# Fitting a nanobody to a Cotesia lipocalin

The nanobody covers a mostly β-stranded surface of a lipocalin/cytosolic fatty-acid binding domain-containing protein from Cotesia. Hydrophobic side chains lie there beside serines, a few charged residues and adjoining loops. All structures and outcomes here are computed predictions, untested by experiment.

Target sequence: MAEAVDCQKPQVELLDLDRYAGTWYTYERSCSDCMNLTKCSRASWSKPDQNGNSTVIISEFSEISFSLSEVTSKAYIEDNKIINKIYVPAVGTVQLEFWILATDYDTYSIVYSCKVDRDKPVIEGVIYTRTRQIDLNMTAIAQNVYNFQKIEMPAMIKVEQENCF

Starting nanobody: QVQLVETGGGSVQAGDSLTLSCAASERIFSSYDMGWYRQVPGKEREPVAALRWDDGKTNYADSVEGRFTISRDNAKNTMYLRMSSLKPEDTAVYYCAAFVIYGDFVRFNYWGQGTQVTVSS

Modelled complex:
């Protein structure tokens, strides 16, 4: 897209947070400038409460600190988009906004986020799976999902899911 | 919004010692993992030393273990890399870094601008 364009809003169905609940493991994530400094990433979603809020516990092993890190956050849906709020020391509360481009609830979830930074859209993506090991080409599946939305899939890195806690 | 500034680089002879400093614009060293990285032109940035935020446990690349020491002074909001027994192979641009990583989307990686270390034979 040309300079100073807005992020593309995907056409997605409303996510069923009751069915989305449970554990999602990170298969791949976008990260063009980041180092691969963590492994065994996962997110555990509670069922939504009466106000539609889910608690999301994010866990991973840091190869910087050689320890498990775990953070608790809140997520809800607004305008077919997930809003996830996380407190970060020295930064404050960070609000993440992302869409689930596709999920079958039982196997995978293809996630898209986009925001404008310095007049350019910055696309981020994550591929989640219900199991740490999966005998499917999730990269190819995600590529087809992105292609259907006419969104360029960002470069992805594989997340290590062997020998995890 | 967090800024890191390295100082202390320079040219030295093999066998010399040099101490690099990294000052942060925010008081983050008790909350963020810290590290030193280095880069030789044409090669990828490589880790040198790391320091865990909570208990200060350290980790070193094999090539520098026993010669380099990472430390911090939380009151001064400063991290250090003391380099001794320097070798020509240690010649590189040295970067300090601070990390907070919460899952796949909350990844704050702050890097300094780098400081040159040159070790002559």
């Amino acid at each position: 897209m040309a300079e100073a364009v807005d992020c593309q809003k995907p056409q997605v169905e409303l996510l069923d947070l009751d069915r989305y609940a449970g554990t999602w493991y990170t298969y791949e994530r976008s990260c063009s400038d980041c180092m691969n400094l963590t492994k065994c990433s996962r997110a555990s979603w509670s069922k939504p409460d009466q106000n539609g809020n889910s608690t999301v516990i994010i866990s991973e092993f840091s190869e910087i600190s050689f320890s498990l890190s775990e953070v608790t956050s809140k997520a809800y849906i607004e305008d077919n988009k997930i809003i996830n709020k996380i407190y970060v020391p020295a930064v404050g509360t960070v609000q993440l906004e992302f869409w689930i481009l596709a999920t079958d609830y039982d196997t995978y979830s293809i996630v898209y986020s986009c925001k404008v930074d310095r007049d350019k859209p910055v696309i981020e993506g994550v591929i989640y799976t219900r199991t740490r090991q999966i005998d499917l080409n999730m990269t190819a599946i995600a590529q087809n999902v992105y292609n259907f939305q006419k969104i360029e899939m960002p470069a992805m890195i594989k997340v290590e899911q062997e020998n995890c806690f | 919004q967090v800024q890191l500034v390295e100082t202390g680089g320079g040219s030295v002879q093999a066998g010399d010692s040099l101490t690099l400093s990294c000052a942060a614009s925010e008081r983050i060293f008790s909350s963020y993992d810290m590290g030193w990285y280095r880069q030789v032109p044409g090669k990828e940035r490589e880790p040198v030393a790391a320091l865990r935020w909570d208990d200060g446990k350290t980790n070193y690349a094999d090539s520098v273990e026993g010669r380099f020491t990472i430390s911090r002074d939380n009151a001064k909001n400063t991290m250090y890399l003391r380099m001794s027994s320097l070798k020509p192979e240690d010649t590189a641009v040295y970067y300090c870094a601070a990390f907070v990583i919460y899952g796949d989307f909350v990844r704050f990686n702050y890097w300094g601008q780098g400081t040159q270390v040159t070790v002559s034979s």

Numbering is sequential along each chain, not by an antibody scheme. Initially, binder CDR3 sets Asp104 against target Arg29 and Phe105 against target Leu96, Val111 and Val126, while CDR1 reaches target Pro89 and CDR2 meets target Ser65 and Phe66. Each candidate mutates the incumbent, the best nanobody so far.

## 1. Asn59→His/Asp104→Ser

With Asn59→His/Asp104→Ser, predicted affinity is essentially unchanged, and the incumbent stays. In CDR2, His59 keeps the contact with target Phe66. In CDR3, Ser104 still touches target Arg29 but gives up the salt bridge and the hydrogen bonds to target Thr26 and Tyr128. These may be dispensable, or offset by new contacts elsewhere.

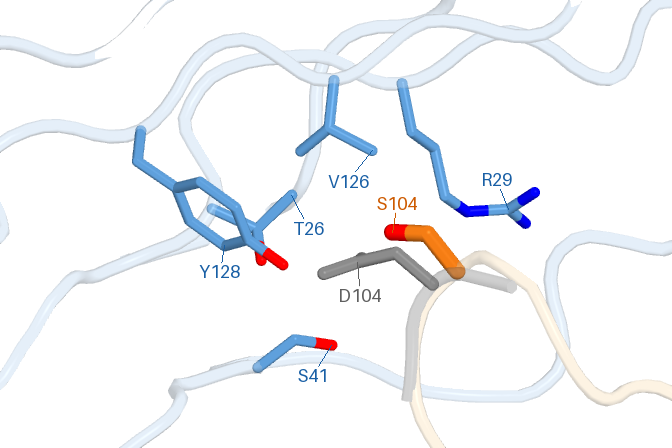
Binder Asp104→Ser (old side chain gray, new orange) is shown with target Thr26, Arg29 and Tyr128 (blue). Throughout, dashed lines are the polar contacts of just the one model drawn; the discussion ignores those that don't recur across predictions.

## 2. Asp104→Asn/Tyr110→Phe

Asp104→Asn/Tyr110→Phe lowers predicted affinity. The first mutation removes the charge paired with target Arg29; the second takes a hydroxyl from a CDR3 residue without a stable target contact. The complex is too uncertain to interpret, and since serine is tolerated at 104, charge loss alone is a weak explanation.

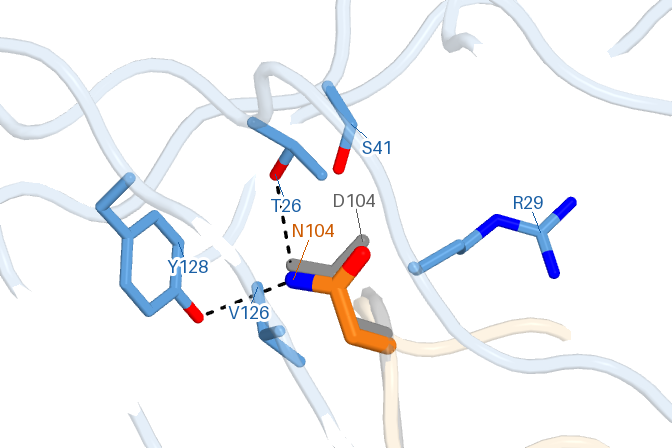
Binder Asp104→Asn appears beside target Thr26, Arg29 and Tyr128.

## 3. Asp33→Asn/Asn59→Arg/Tyr110→Met

For Asp33→Asn/Asn59→Arg/Tyr110→Met, predicted affinity is lower. In the incumbent, CDR1 Asp33 rests against target Ile64 and Ser65, and Asn59 against target Phe66. Both replacements make this face more positive, but no reliable binding arrangement emerges to show which mutation matters.

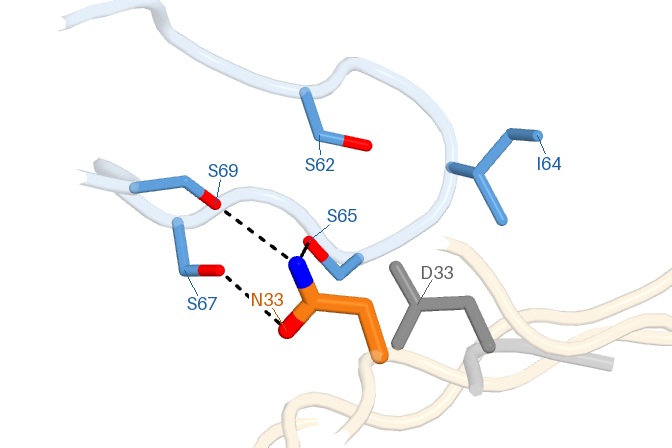
Binder Asp33→Asn is drawn with target Ser62, Ile64 and Ser65.

## 4. Arg52→Leu/Tyr102→Leu

The pair Arg52→Leu/Tyr102→Leu gives lower predicted affinity. Beforehand, CDR2 Arg52 touches target Ser65, and CDR3 Tyr102 lies against target Val71, Val88 and Pro89. Leucine offers neither side-chain hydrogen bonds nor a broad ring, which may matter, although the candidate cannot be placed with confidence.

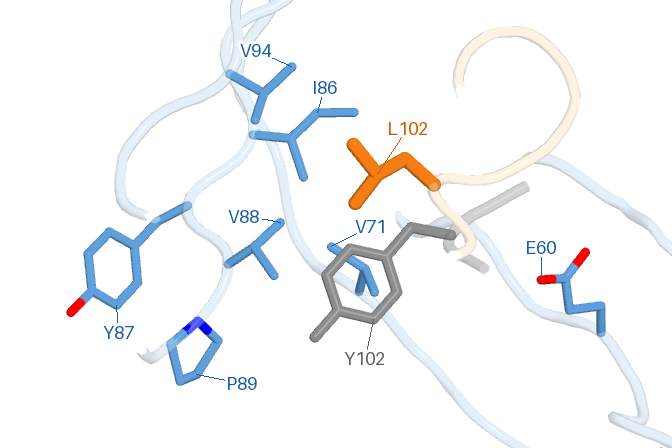
Binder Tyr102→Leu is shown near target Val71, Val88 and Pro89.

## 5. Val100→Tyr/Asn109→Ile

With Val100→Tyr/Asn109→Ile, predicted affinity is much higher, and this candidate becomes the incumbent. Val100 only grazes target Val88, whereas Tyr100 covers both it and target Pro89, which binder Tyr102 relinquishes. Position 109 trades a faint contact with target Cys34 for packing against target Asp33. An aromatic ring plausibly suits the nonpolar valine and proline, but either CDR3 mutation could supply the gain.

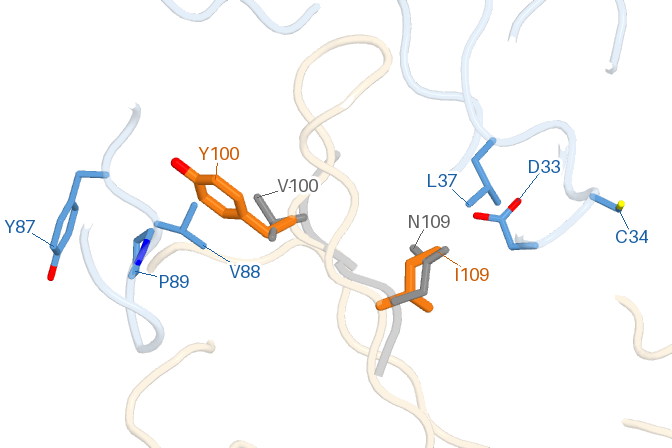
Binder Val100→Tyr/Asn109→Ile appears with target Asp33, Cys34, Val88 and Pro89.

## 6. Ile28→Leu/Phe108→Tyr

Ile28→Leu/Phe108→Tyr leaves predicted affinity about level, and neither mutation is kept. CDR1 position 28 loses its marginal contact with target Ala90, and CDR3 position 108 loses its packing against target Val88, Val91 and Val94. A hydroxyl may fit poorly among valines, while new contacts, including binder Phe29 against target Ala90, may compensate.

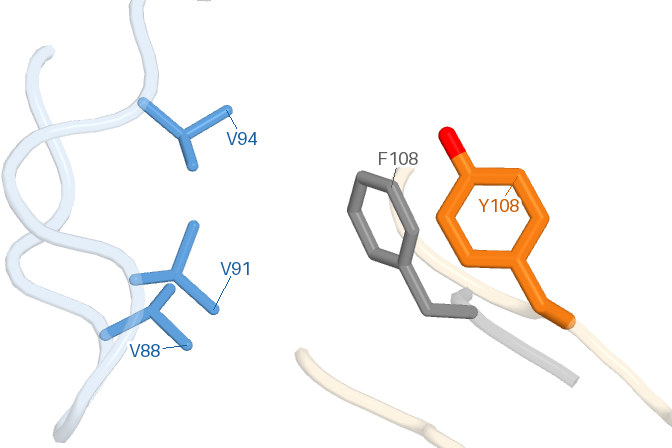
Binder Phe108→Tyr is drawn beside target Val88, Val91 and Val94.

## 7. Ser31→Val/Tyr100→Phe/Arg107→Glu

After Ser31→Val/Tyr100→Phe/Arg107→Glu, predicted affinity is much lower. The incumbent's Ser31 and Tyr100 both touch target Pro89, and its CDR3 Arg107 forms a salt bridge with target Asp33 despite lying near target Arg29. Glutamate could repel that aspartate, but without a dependable structure this remains conjecture.

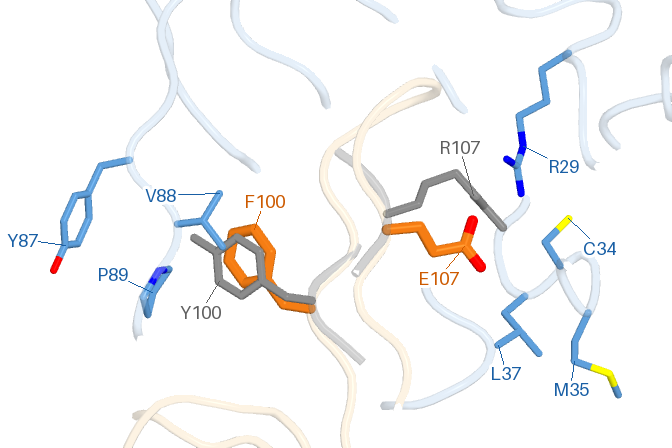
Binder Tyr100→Phe/Arg107→Glu is shown with target Arg29, Val88 and Pro89.

## 8. Asp33→Asn/Gly103→Pro

Asp33→Asn/Gly103→Pro sharply lowers predicted affinity. Binder Asp33 only brushes the target in the incumbent, but the CDR3 backbone at Gly103 hydrogen-bonds to target Glu60. Proline lacks an amide hydrogen and restricts the backbone, so it may disrupt this bond. The candidate's own placement is uncertain.

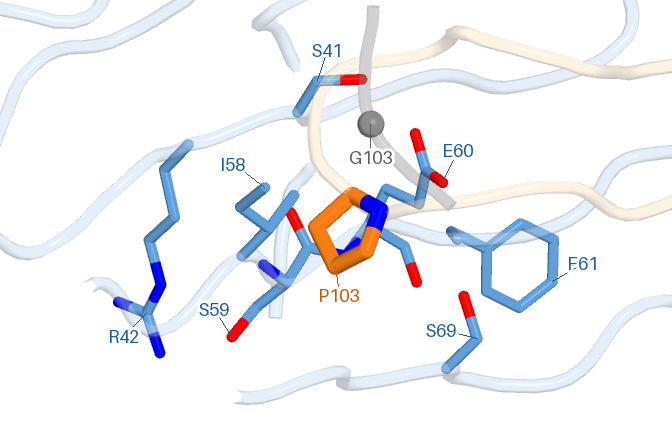
Binder Gly103→Pro, laid onto the incumbent's pose, appears near target Ile58, Glu60 and Ser69.

## 9. Arg27→Asn/Lys57→Arg/Asp104→Pro

Arg27→Asn/Lys57→Arg/Asp104→Pro yields higher predicted affinity, and all three mutations carry forward. In CDR2, Arg57 gains a hydrogen bond to the backbone of target Phe66, while CDR1 position 27 remains without a lasting contact. Pro104 sacrifices the hydrogen bonds to target Thr26 and Tyr128 but still lies against target Arg29 and Val126. Proline may steady the loop, though its contribution is not isolated.

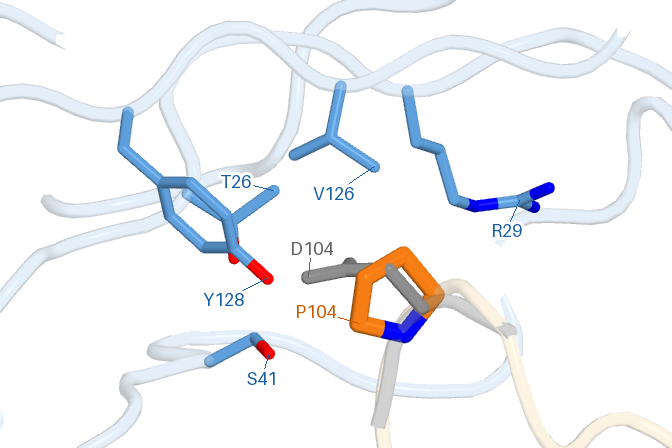
Binder Asp104→Pro is drawn among target Thr26, Arg29, Val126 and Tyr128.

## 10. Arg57→Leu/Phe105→Lys

With Arg57→Leu/Phe105→Lys, predicted affinity is lower than the new incumbent's. Leu57 loses the bond to target Phe66. Phe105 sits against target Leu96, Val111, Ser113 and Val126; lysine keeps part of that packing and hydrogen-bonds to target Tyr128, perhaps too little to repay placing a charge in nonpolar surroundings.

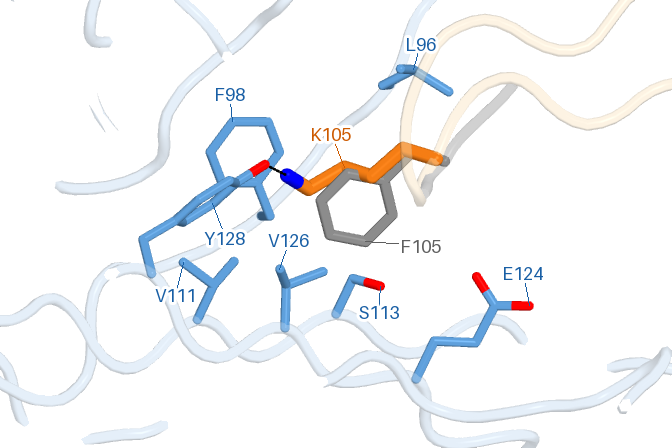
Binder Phe105→Lys is shown with target Leu96, Val111, Val126 and Tyr128.

## 11. Arg57→Tyr/Tyr100→Pro/Tyr110→Glu

The combination Arg57→Tyr/Tyr100→Pro/Tyr110→Glu has far lower predicted affinity. It removes the arginine bonded to target Phe66 and the aromatic ring over target Val88 and Pro89, and adds charge at a position skimming target Val91. No trustworthy complex is available to separate these effects.

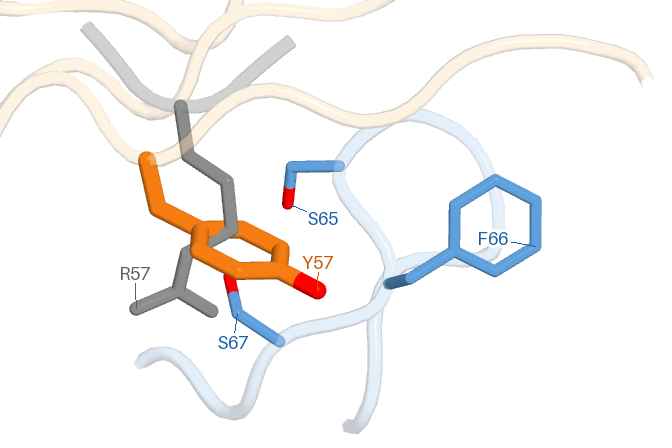
Binder Arg57→Tyr appears beside target Ser65, Phe66 and Ser67.

## 12. Gly103→Phe/Phe108→Trp

Gly103→Phe/Phe108→Trp makes predicted affinity much lower. Phe103 keeps the backbone bond to target Glu60 and adds packing against target Arg29 and Leu37, while Trp108 retains target Val88, Val91 and Val94. Binder Val106 loses target Ile86, but the contacts hardly explain so large a drop. Strain from the added bulk is one possibility.

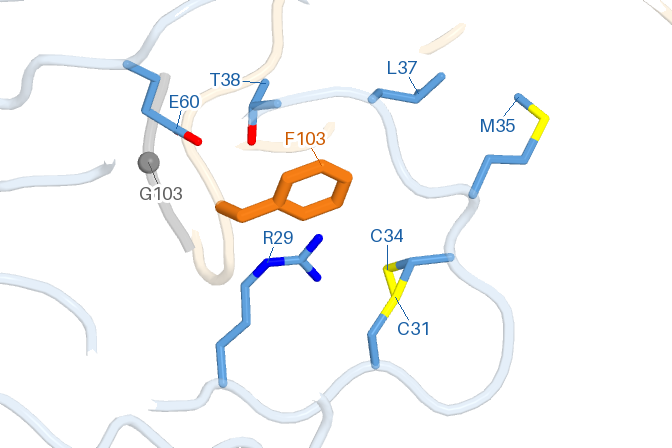
Binder Gly103→Phe is drawn with target Arg29, Leu37 and Glu60.

## 13. Tyr32→Arg/Val106→Leu

For Tyr32→Arg/Val106→Leu, predicted affinity is far lower. In CDR1, Arg32 preserves the hydrogen bond to the backbone of target Pro89, but both it and binder Tyr100 lose their packing there. In CDR3, Leu106 extends beyond target Ile86 to target Val94 and Leu96. Uncovering the proline, along with lost CDR2 hydrogen bonds, may outweigh that gain.

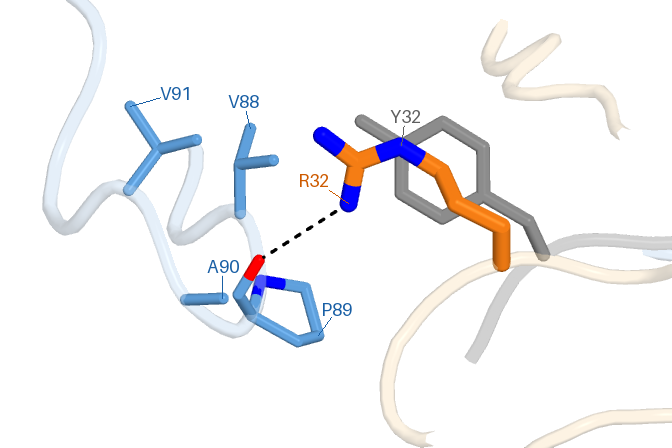
Binder Tyr32→Arg is shown near target Val88, Pro89 and Ala90.

## 14. Tyr32→Phe/Arg107→Ser

Tyr32→Phe/Arg107→Ser greatly lowers predicted affinity. Phe32 lies against target Val88 and Pro89 but has no hydroxyl to bond with the proline's backbone. The short Ser107 loses both the salt bridge to target Asp33 and the contact with target Arg29. Either mutation could be responsible.

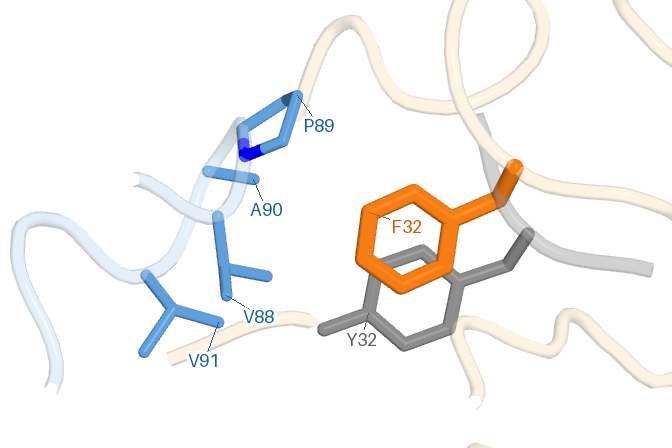
Binder Tyr32→Phe appears with target Val88, Pro89 and Ala90.

## 15. Ile28→Val/Phe105→Tyr/Val106→Met

With Ile28→Val/Phe105→Tyr/Val106→Met, predicted affinity is lower. Position 28 still only grazes target Ala90. Tyr105 keeps target Val111 and Val126 but loses target Ser113 and Leu96, the latter now touched by binder Met106. As with lysine, a polar group at 105 may suit this hydrophobic patch poorly.

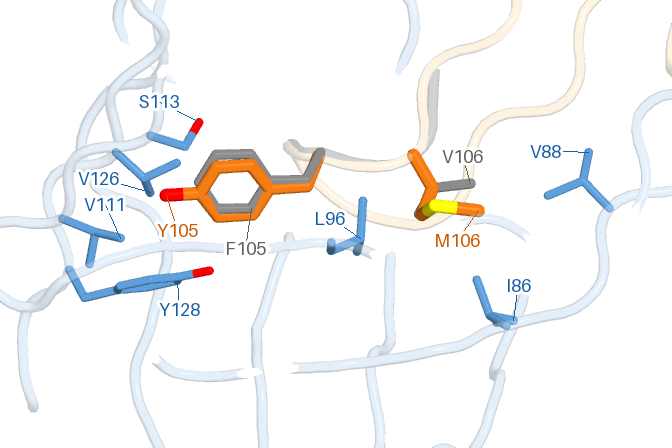
Binder Phe105→Tyr/Val106→Met is drawn among target Ile86, Leu96, Val111 and Val126.

## 16. Gly103→Arg/Pro104→Asn

Gly103→Arg/Pro104→Asn results in much lower predicted affinity. The incumbent's glycine and proline bond to target Glu60 and rest against target Arg29 and Val126, respectively. The new contacts cannot be assigned reliably, but the results with proline, phenylalanine and arginine suggest that position 103 needs glycine's small size or flexibility.

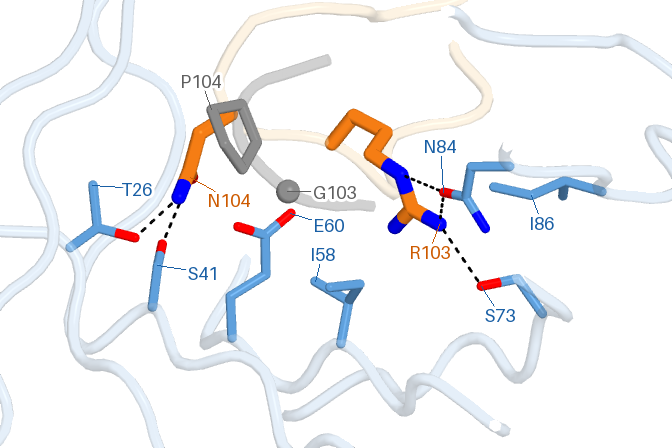
Binder Gly103→Arg/Pro104→Asn is shown with target Thr26, Ile58 and Glu60.

## 17. Ile28→Leu/Arg52→Asn

For Ile28→Leu/Arg52→Asn, predicted affinity is higher, and both mutations join the incumbent. Arg52 hydrogen-bonds to target Ser67, Ser69 and the Leu68 backbone; Asn52 bonds to target Ser65 and Ser67. Binder Asp33 gains a bond to target Ser62, and binder Asn59 one to the backbone of target Ile64. Leu28 remains marginal, so the likelier cause is the shorter asparagine letting its neighbors settle against the target.

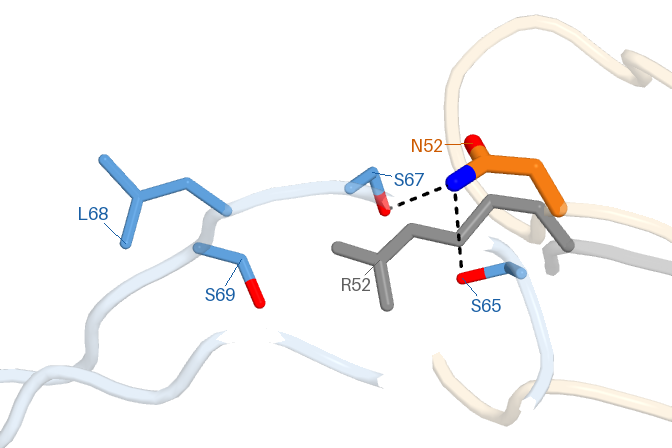
Binder Arg52→Asn appears beside target Ser65, Ser67, Leu68 and Ser69.

## 18. Asn52→Glu/Tyr102→Leu

After Asn52→Glu/Tyr102→Leu, predicted affinity is much lower. The incumbent's Tyr102 lies across target Ile58, Glu60, Ser69, Glu70 and Val71, hydrogen-bonding to the serine. Leucine lacks that reach and hydroxyl, and glutamate at 52 cannot donate hydrogen bonds as asparagine does. Both losses are plausible causes, though the binding geometry is unresolved.

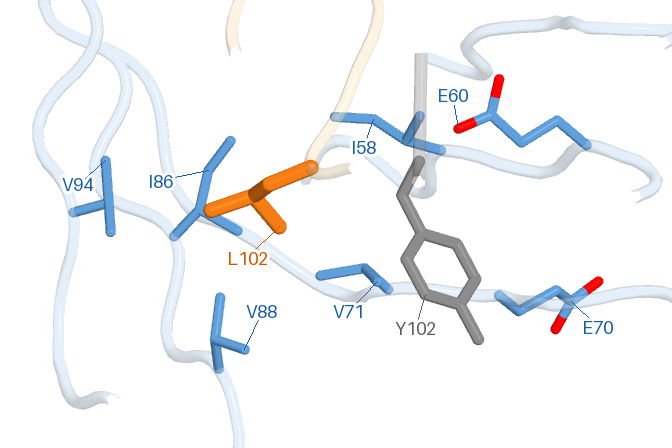
Binder Tyr102→Leu is drawn with target Ile58, Glu60, Glu70 and Val71.

## What the target wants from a binder

The best design is candidate 17, whose predicted affinity is much higher than the starting nanobody's. It carries Arg27→Asn/Ile28→Leu/Arg52→Asn/Lys57→Arg/Val100→Tyr/Asp104→Pro/Asn109→Ile.

Final sequence: QVQLVETGGGSVQAGDSLTLSCAASENLFSSYDMGWYRQVPGKEREPVAALNWDDGRTNYADSVEGRFTISRDNAKNTMYLRMSSLKPEDTAVYYCAAFYIYGPFVRFIYWGQGTQVTVSS

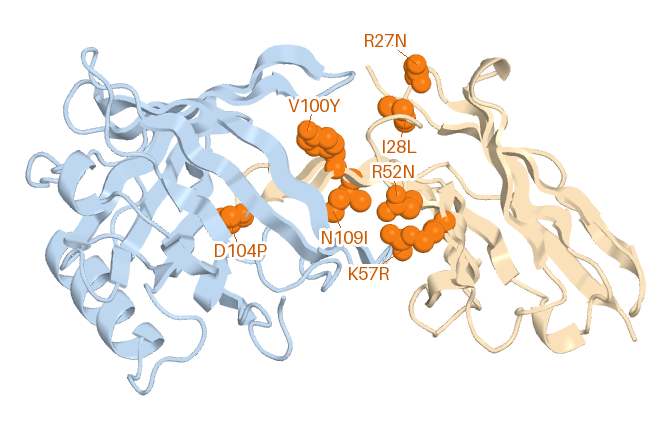
The whole final complex shows the target in pale blue, the binder in pale orange and the side chains that differ from the start as orange spheres.

Because mutations always arrive together, preferences at single positions are inferences. The predictions favor an interface carried by CDR3 aromatics: Tyr100 over target Val88 and Pro89, Tyr102 beside target Glu60 and Val71, and Phe105 among target Leu96, Val111 and Val126. They favor glycine at 103, bonded through its backbone to target Glu60, and accept proline at 104 and isoleucine at 109.

Around this core, they favor well-placed polar groups: binder Tyr32 both covering and bonding to target Pro89, binder Arg107 paired with target Asp33, and short hydrogen-bonding side chains at binder positions 33, 52 and 59 along the target's serine-rich stretch from Ser62 to Ser67.

The changes to avoid, on these predictions, are replacing binder Gly103, adding polarity at 105, exchanging Tyr102 for leucine, and giving up the tyrosine at 32 or the positive charge at 107.